The target is a DUF2195 family protein from Rhodanobacteraceae.

Target sequence: MNHRMWARIVAVLMLACSAASHAAPGRAKSELCPAPFISDGQWSVGPYGPILTLHTTLCGRLADGYDLASVYVEVVKRFSGNPLWYNPQGLRDQVRCHFALFRQDVTFEIEPSLPYVGEARTITSRCKPKVADPDPPAKS

Starting minibinder sequence: QPVEDLADLIPDAELDAFWDEMVAEVRQEVAEAAGLDPDDPDVEFTEEEEDAMIAERIRRFQEFLAEQQ

Computed backbone of the complex, before any changes:
Amino acid sequence: MNHRMWARIVAVLMLACSAASHAAPGRAKSELCPAPFISDGQWSVGPYGPILTLHTTLCGRLADGYDLASVYVEVVKRFSGNPLWYNPQGLRDQVRCHFALFRQDVTFEIEPSLPYVGEARTITSRCKPKVADPDPPAKS
Amino acid sequence: QPVEDLADLIPDAELDAFWDEMVAEVRQEVAEAAGLDPDDPDVEFTEEEEDAMIAERIRRFQEFLAEQQ
């Protein structure tokens, strides 16, 4: 038949969300592996526009011990002052996507020219949303 | 309504908590299935193992979105 490991994980995830909000205990490891999670970055210009290449720290690549929201804050603080920075909602989704899907990567690229399509479509495109899809999802 | 649009209805704090927990869980399960130490930060996954983690992370995210209805 099939292994029910995946069903167990879904149940555990739902229980963790409802049972605890005990995410705080699961975050104790951030004291062992503090920010920064981005070590460096370089702007360049590719065929479709600017590219920001980001380098991760060891702590950023670890499976736990950091806050996904704080990674984008680091990127904004260090790189958003450059004139090549635009499309911040799309860039936010790209950063979050790389850390969600490709957490182990030593470097990754984000591109202002990629369209803002919302988190789900950014994720399902494996962090490279299609240029041909024009409209961003509605925000409340 | 498309499942992809449901992500816009979820507070960022919930999405962040989901990703932070799920990324660790998937990595741990793939490492254990491969006979690797999940606590070793220097572990190297094969391309097949990395592809499996990516696919599973997408699958769990889509399940999470579907559960929000």

All structures and binding outcomes here are computed predictions, not measurements.

## Candidate 1: positions 63 and 67

We mutate the binder's Glu63 to Lys and Glu67 to Lys, both on helix 3 and without steady target contact. Under these mutations, predicted affinity hardly moves. Neither lysine finds a partner, which probably explains the indifference. The starting design remains the template, meaning the best design so far, on which each candidate is built.

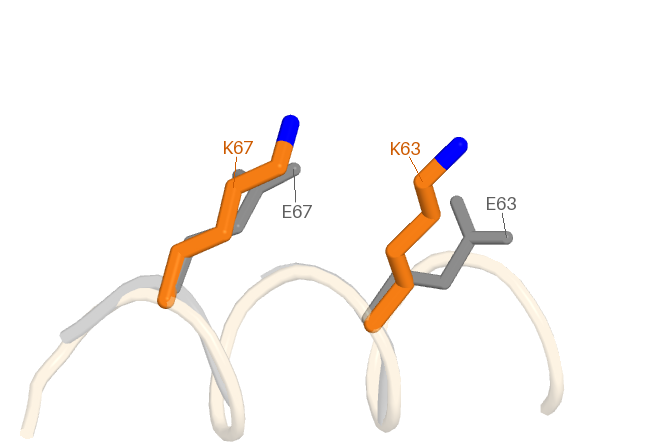
Glu63 to Lys and Glu67 to Lys, with old side chains gray and new ones orange; target residues, otherwise blue, are too distant to appear. Throughout, dashed lines are the polar contacts of just the one model drawn; the text goes by what most predictions agree on, which may be fewer bonds.

## Candidate 2: positions 23 and 54

Val23 to Tyr changes a helix 2 residue resting on target Ala100 and Arg103, and Ile54 to Thr a helix 3 residue against target Leu101 and Phe102. The pair is predicted to make the binder superior to the template, and both mutations carry forward.

Tyr23 keeps Arg103 and hydrogen-bonds to target Gln104, while Thr54 keeps both neighbours. The binder shifts, taking its Ala24 and Arg27 off target Ala63. The new bond may help, but neither mutation is tested alone.

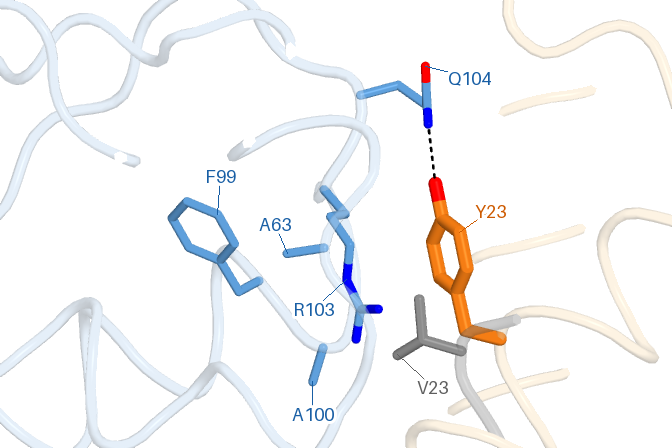
Val23 to Tyr, beside target Ala100, Arg103 and Gln104.

## Candidate 3: positions 3 and 7

On helix 1 we have Val3 to Leu, where there is no steady contact, and Ala7 to His, where the alanine meets target Ala120. In the model, this variant engages the target less strongly than the template does.

Leu3 reaches target Arg121, and His7 contacts target Arg92 and Arg96 and hydrogen-bonds to Glu119. However, the binder moves and its Glu4 leaves Ala120. The added bulk may disturb the seating of helix 1.

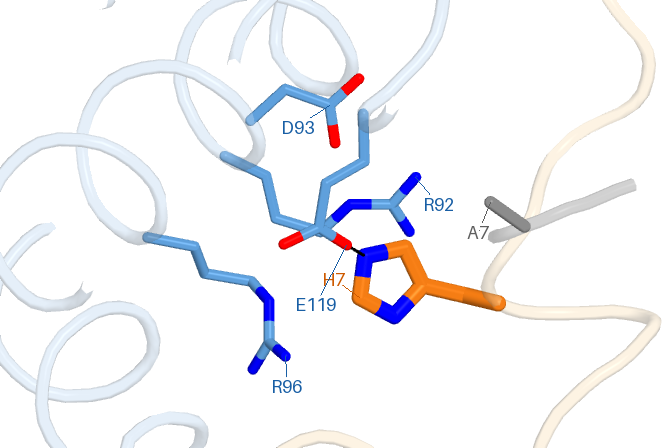
Ala7 to His, near target Arg92, Arg96 and Glu119.

## Candidate 4: positions 2 and 19

Pro2 to Thr alters a loop residue with no steady partner. Trp19 to Tyr alters a helix 2 ring lying among target Leu68, Ala100, Leu101 and Ile123. Judged against the template, the predicted hold is firmer, and this becomes the template.

Thr2 hydrogen-bonds to target Arg121. Tyr19 stays against Ala100 and Ile123 and hydrogen-bonds to target Glu119. A phenol seems suited to a greasy patch edged by a carboxylate, though either mutation could supply the gain.

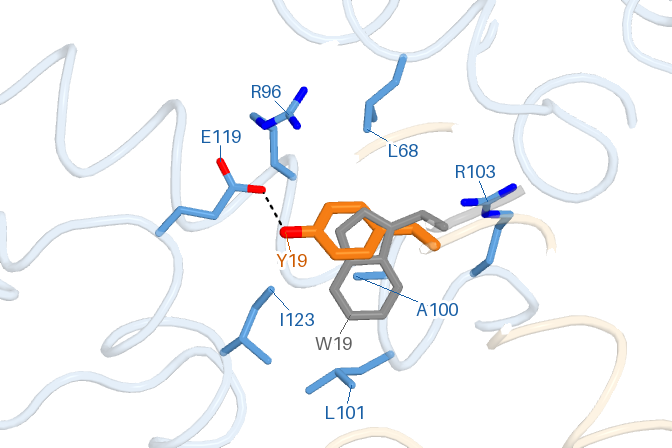
Trp19 to Tyr, among target Leu68, Ala100, Glu119 and Ile123.

## Candidate 5: positions 23 and 55

Tyr23 to Gly removes a ring that lies along target Leu101 through Gln104 and bonds to the Gln104 backbone. Ala55 to Asp replaces a helix 3 residue just grazing target Arg126. Under these mutations, computed affinity moves upward, and both enter the template.

Gly23 has no steady contact, the binder resettles, and Asp55 forms a salt bridge with Arg126. That charge pair is an attractive explanation, although removing the ring may also allow a better fit.

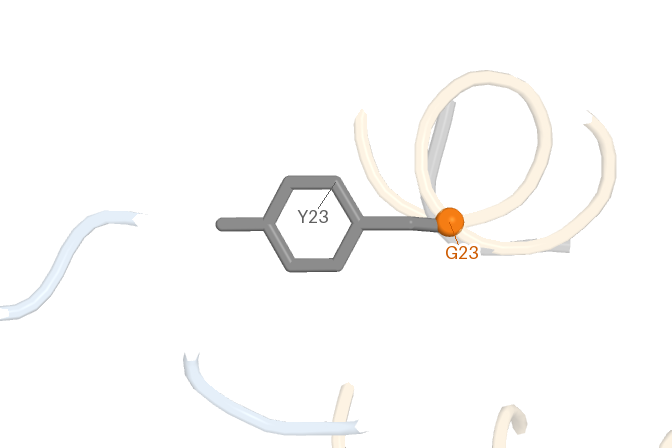
Tyr23 to Gly, with no target residue near enough to draw.

## Candidate 6: positions 7 and 19

Ala7 to Gln comes with Tyr19 to Phe. The alanine touches target Ala120; the tyrosine touches target Leu68, Ala100 and Ile123 and bonds to Glu119. The prediction makes this binder far inferior to the template.

Phe19 retains only Ala100 and Ile123, and Gln7 merely brushes Glu119 and Ala120 in a shifted pose. Losing the hydroxyl that bonds to Glu119 is a likely cost, and a longer residue at 7 may add to it.

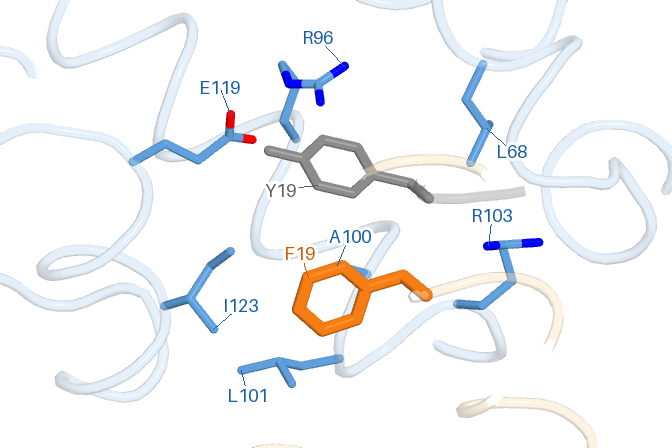
Tyr19 to Phe, with target Leu68, Ala100, Glu119 and Ile123.

## Candidate 7: positions 54 and 57

Helix 3 receives Thr54 to Met and Arg57 to Val. Thr54 lies against target Phe102 and Arg126, while Arg57 leans on target Leu101 and hydrogen-bonds to its backbone. This variant is expected to engage the target far less strongly than the template.

Both new residues touch Leu101, but a valine side chain cannot hydrogen-bond, and binder Thr2 also loses target Arg121 as the pose changes. Hydrophobic contact apparently fails to replace those directional bonds.

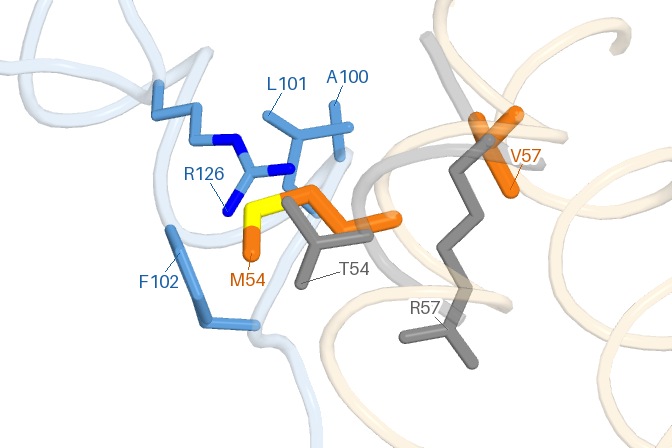
Thr54 to Met and Arg57 to Val, by target Leu101, Phe102 and Arg126.

## Candidate 8: positions 19 and 58

Tyr19 to Gln replaces the ring bonded to target Glu119, and Ile58 to Tyr enlarges a helix 3 residue against target Leu101 and Thr124. Compared with the template, the modelled hold is far looser.

No reliable placement of the binder emerges, so we cannot read new contacts. Lost aromatic packing at 19 and crowding at 58 are only guesses.

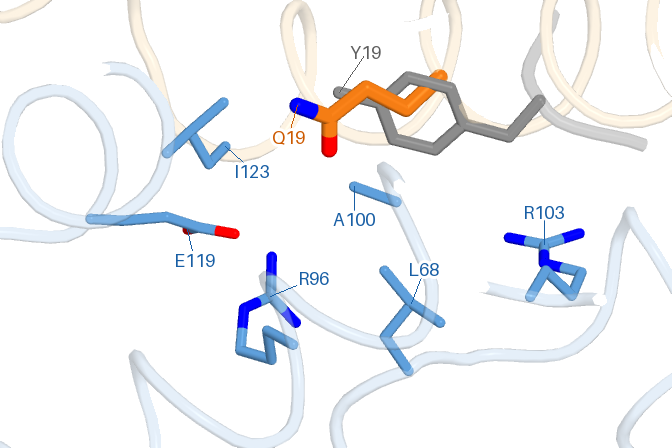
Tyr19 to Gln, shown with target Leu68, Ala100, Glu119 and Ile123.

## Candidate 9: positions 27 and 62

Arg27 to His affects a helix 2 residue skimming target Gln104, and Gln62 to Glu a helix 3 residue on target Thr124. Predicted affinity stays about level, so the template stands.

Although the binder shifts, both replacements reproduce the old contacts, suggesting that neither contact depends much on charge.

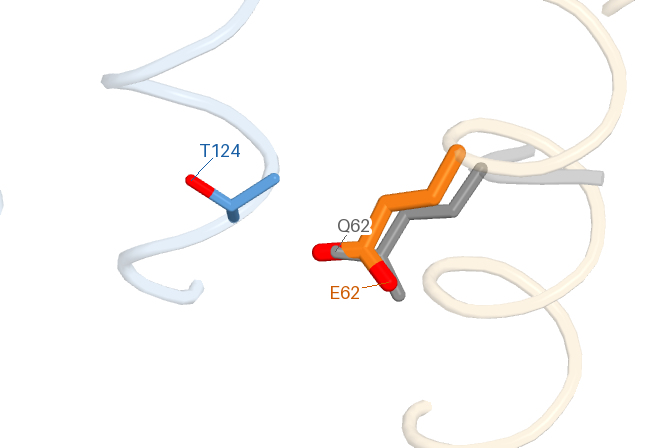
Gln62 to Glu, next to target Thr124.

## Candidate 10: positions 20 and 21

Helix 2 takes Asp20 to Glu and Glu21 to Asn. Asp20 forms a salt bridge with target Arg103; Glu21 has no steady partner. The pair is predicted to leave the binder inferior to the template.

In the altered pose, Glu20 gives up the bridge and lies against target Asp64, while Asn21 hydrogen-bonds to the target's Arg27. The charge at 20 is conserved, so the bridge probably depends on side-chain length too.

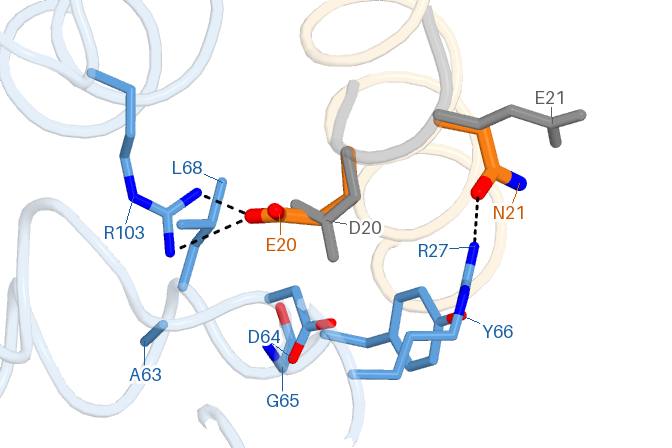
Asp20 to Glu and Glu21 to Asn, with target Arg27, Asp64 and Arg103.

## Candidate 11: positions 16 and 65

Asp16 to Glu lengthens a helix 2 acid that pairs with target Arg96, touches Leu68, bonds to its backbone and sits near the like-charged Asp67. Leu65 to Tyr enlarges a helix 3 residue just reaching target Ala120. As modelled, this variant engages the target much less strongly than the template.

Glu16 keeps Arg96 but bonds to the target's Ala69 backbone instead, and Tyr65 settles on Ala120. Binder Thr2 and Asp5 lose their bonds to target Arg121, and Glu4 leaves Ala120. Either larger residue might be displacing helix 1.

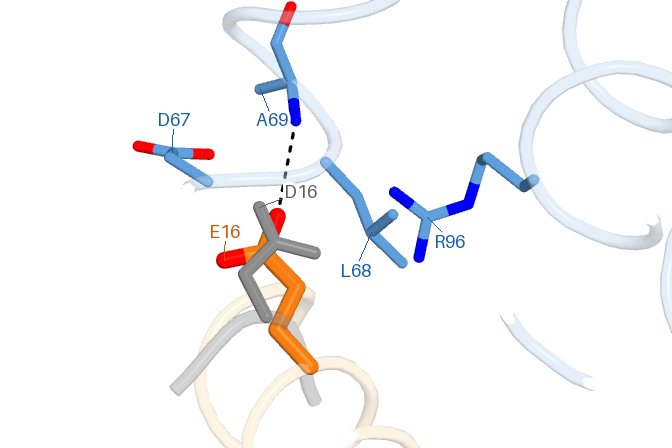
Asp16 to Glu, beside target Asp67, Leu68, Ala69 and Arg96.

## Candidate 12: positions 5 and 20

Asp5 to Glu on helix 1 and Asp20 to Asn alter the salt-bridge partners of target Arg121 and Arg103, respectively. Against the template, the computed hold is looser.

Glu5 has no lasting contact, and binder Thr2 also lets go of Arg121. Asn20 hydrogen-bonds to Arg103 and the target's Tyr66 backbone, but neutral bonds seemingly do not make up for the lost charge pairs.

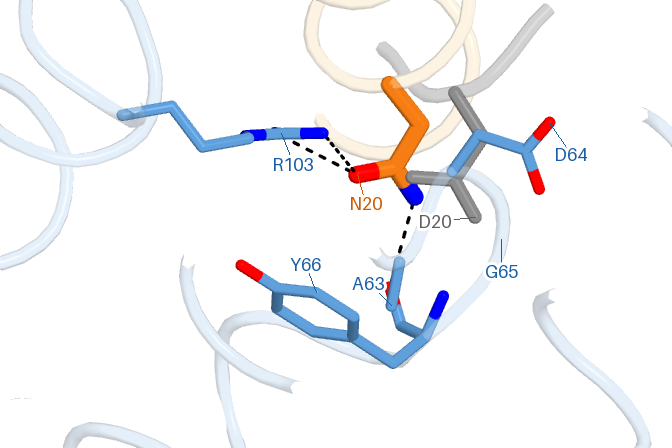
Asp20 to Asn, near target Asp64, Tyr66 and Arg103.

## Candidate 13: positions 12 and 58

Asp12 to Asn neutralizes a helix 2 acid paired with target Arg92 and close to Glu119. Ile58 to Met replaces the branched residue on target Leu101 and Thr124. Under these mutations, predicted affinity falls sharply.

Asn12 makes only glancing contacts. Met58 spreads onto target Ile123 and Arg126, while the shifted binder loses contacts at Thr2, Thr54 and Gln62. The missing bridge, the repacking or both could be responsible.

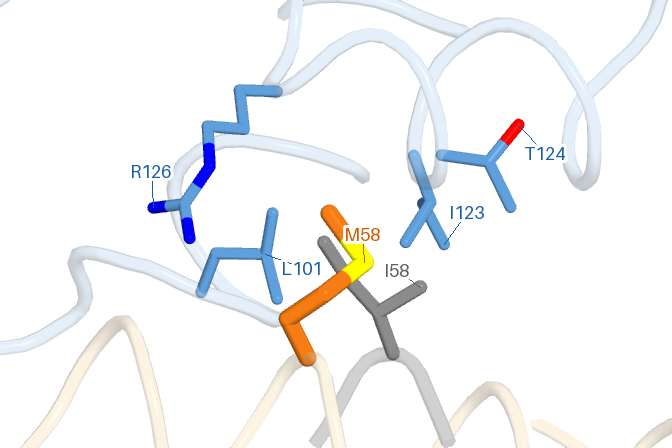
Ile58 to Met, among target Leu101, Ile123, Thr124 and Arg126.

## Candidate 14: positions 19 and 39

Tyr19 to Phe again changes the partner of target Glu119, now alongside Asp39 to Gly in a loop without steady target contact. We get a binder predicted to be inferior to the template.

Phe19 again keeps only target Ala100 and Ile123, and Gly39 stays unengaged. The repetition points toward the tyrosine hydroxyl, though a more flexible loop could contribute.

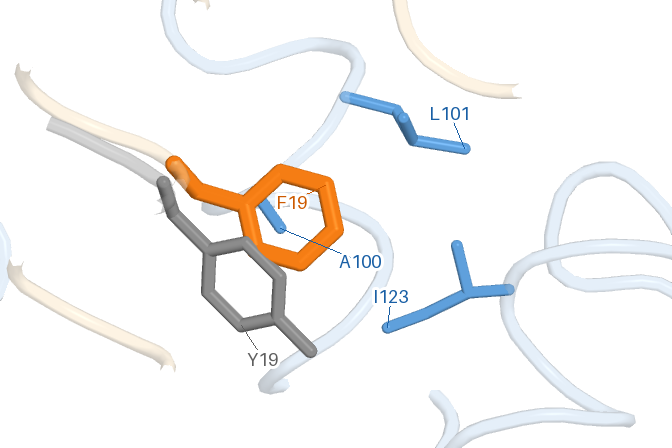
Tyr19 to Phe, by target Ala100, Leu101 and Ile123.

## Candidate 15: positions 32 and 54

Glu32 to Ile changes an unengaged helix 2 residue, and Thr54 to Val the residue against target Phe102 and Arg126. This variant is predicted to engage the target about as strongly as the template, which we keep.

Ile32 finds no partner; Val54 retains both neighbours and adds target Leu101. Valine resembles threonine in shape, so the hydroxyl here looks dispensable.

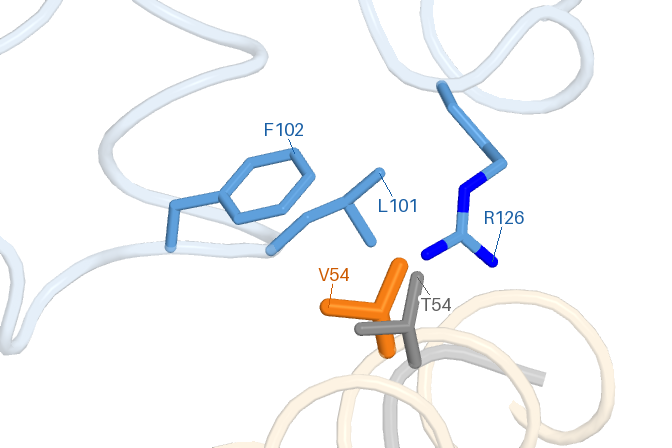
Thr54 to Val, against target Leu101, Phe102 and Arg126.

## Candidate 16: positions 19 and 28

Tyr19 to Leu swaps the ring bonded to target Glu119 for an aliphatic chain, while Gln28 to Trp changes a helix 2 residue with no steady contact. Relative to the template, the expected hold is much looser.

Leu19 touches target Leu68, Ala100 and Ile123 but not Glu119, and Trp28 remains unengaged. Hydrophobic contact alone seems insufficient at 19, though an indirect cost from Trp28 is possible.

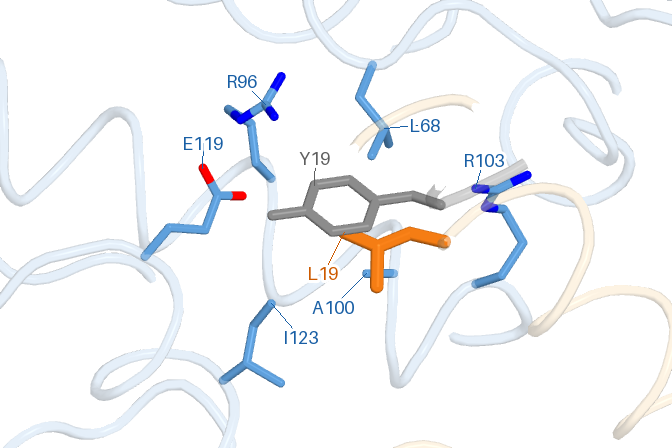
Tyr19 to Leu, with target Leu68, Ala100, Glu119 and Ile123.

## Candidate 17: positions 16 and 21

Asp16 to Gly removes the side chain engaging target Leu68 and Arg96 near Asp67, and Glu21 to Asp shortens an unpartnered acid. Computed affinity is essentially unmoved, and the template is retained.

Gly16 only grazes target Gly65 and Leu68, Asp21 stays free, and binder Asp12 loses its bridge to target Arg92. Relief of repulsion from target Asp67 and Glu119 may offset these losses, but the contacts do not settle it.

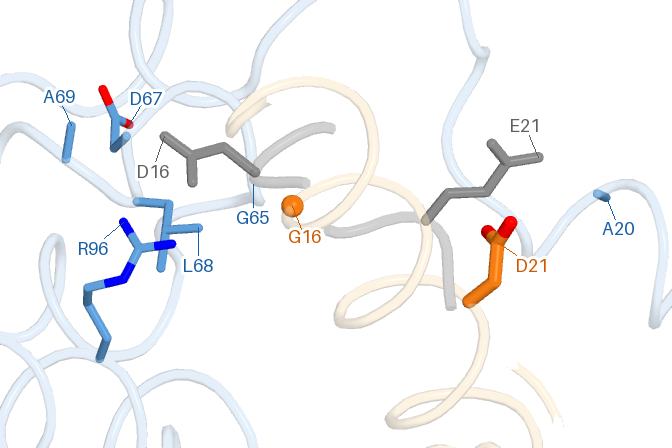
Asp16 to Gly and Glu21 to Asp, with target Gly65, Asp67, Leu68 and Arg96.

## Candidate 18: positions 19 and 20

Tyr19 to Leu and Asp20 to Asn change the neighbours that bond to target Glu119 and Arg103. Together they are predicted to make the binder inferior to the template.

Leu19 keeps the hydrophobic contacts without reaching Glu119, and Asn20 trades the salt bridge for hydrogen bonds to Arg103 and the target's Tyr66 backbone. Both losses plausibly matter, yet the drop is smaller than in candidate 16, so Leu19 alone does not set its size.

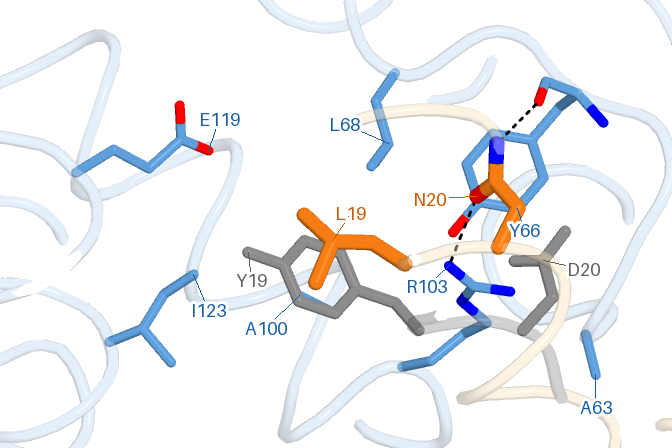
Tyr19 to Leu and Asp20 to Asn, among target Tyr66, Leu68, Arg103 and Glu119.

## What the predictions favor

The best design is candidate 5, predicted to bind far better than the start and modelled with a confident interface. It carries Pro2 to Thr, Trp19 to Tyr, Val23 to Gly, Ile54 to Thr and Ala55 to Asp.

Final sequence: QTVEDLADLIPDAELDAFYDEMGAEVRQEVAEAAGLDPDDPDVEFTEEEEDAMTDERIRRFQEFLAEQQ

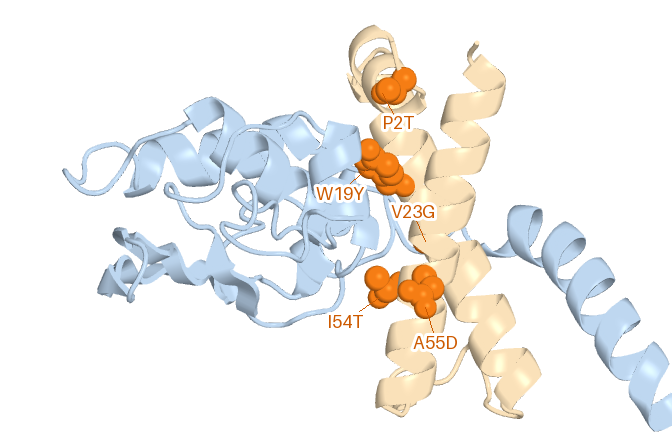
The final complex, with the target pale blue, the binder pale orange and side chains that differ from the start as orange spheres.

Because mutations come in pairs, preferences at single positions are inferences. The clearest is for tyrosine at binder position 19, covering target Leu68, Ala100 and Ile123 while bonding to Glu119. Every candidate replacing it with Phe, Leu or Gln is predicted to bind more weakly.

Around that ring, the predictions favor short acids facing target arginines: Asp5 with Arg121, Asp20 with Arg103 and Asp55 with Arg126. Binder Thr2 adds a hydrogen bond to Arg121, and a small Ala7 fits against target Ala120. The bridges from binder Asp12 and Asp16 look more negotiable, since candidate 17 loses both at little predicted cost.

On helix 3, the models favor compact Thr or Val at 54, Arg57 bonding to the target's Leu101 backbone, and Ile58 against Leu101 and Thr124. Binder Phe61 covers target Ala120 and Ile123 but is never varied, and position 23 needs no side chain.

The predictions argue against lengthening the acids at 5, 16 and 20, neutralizing Asp20, replacing Arg57 with a short hydrophobic residue, or putting longer or bulkier residues at 7, 54, 58 and 65. Such candidates often gain local contacts while shifting the binder away from those it already has.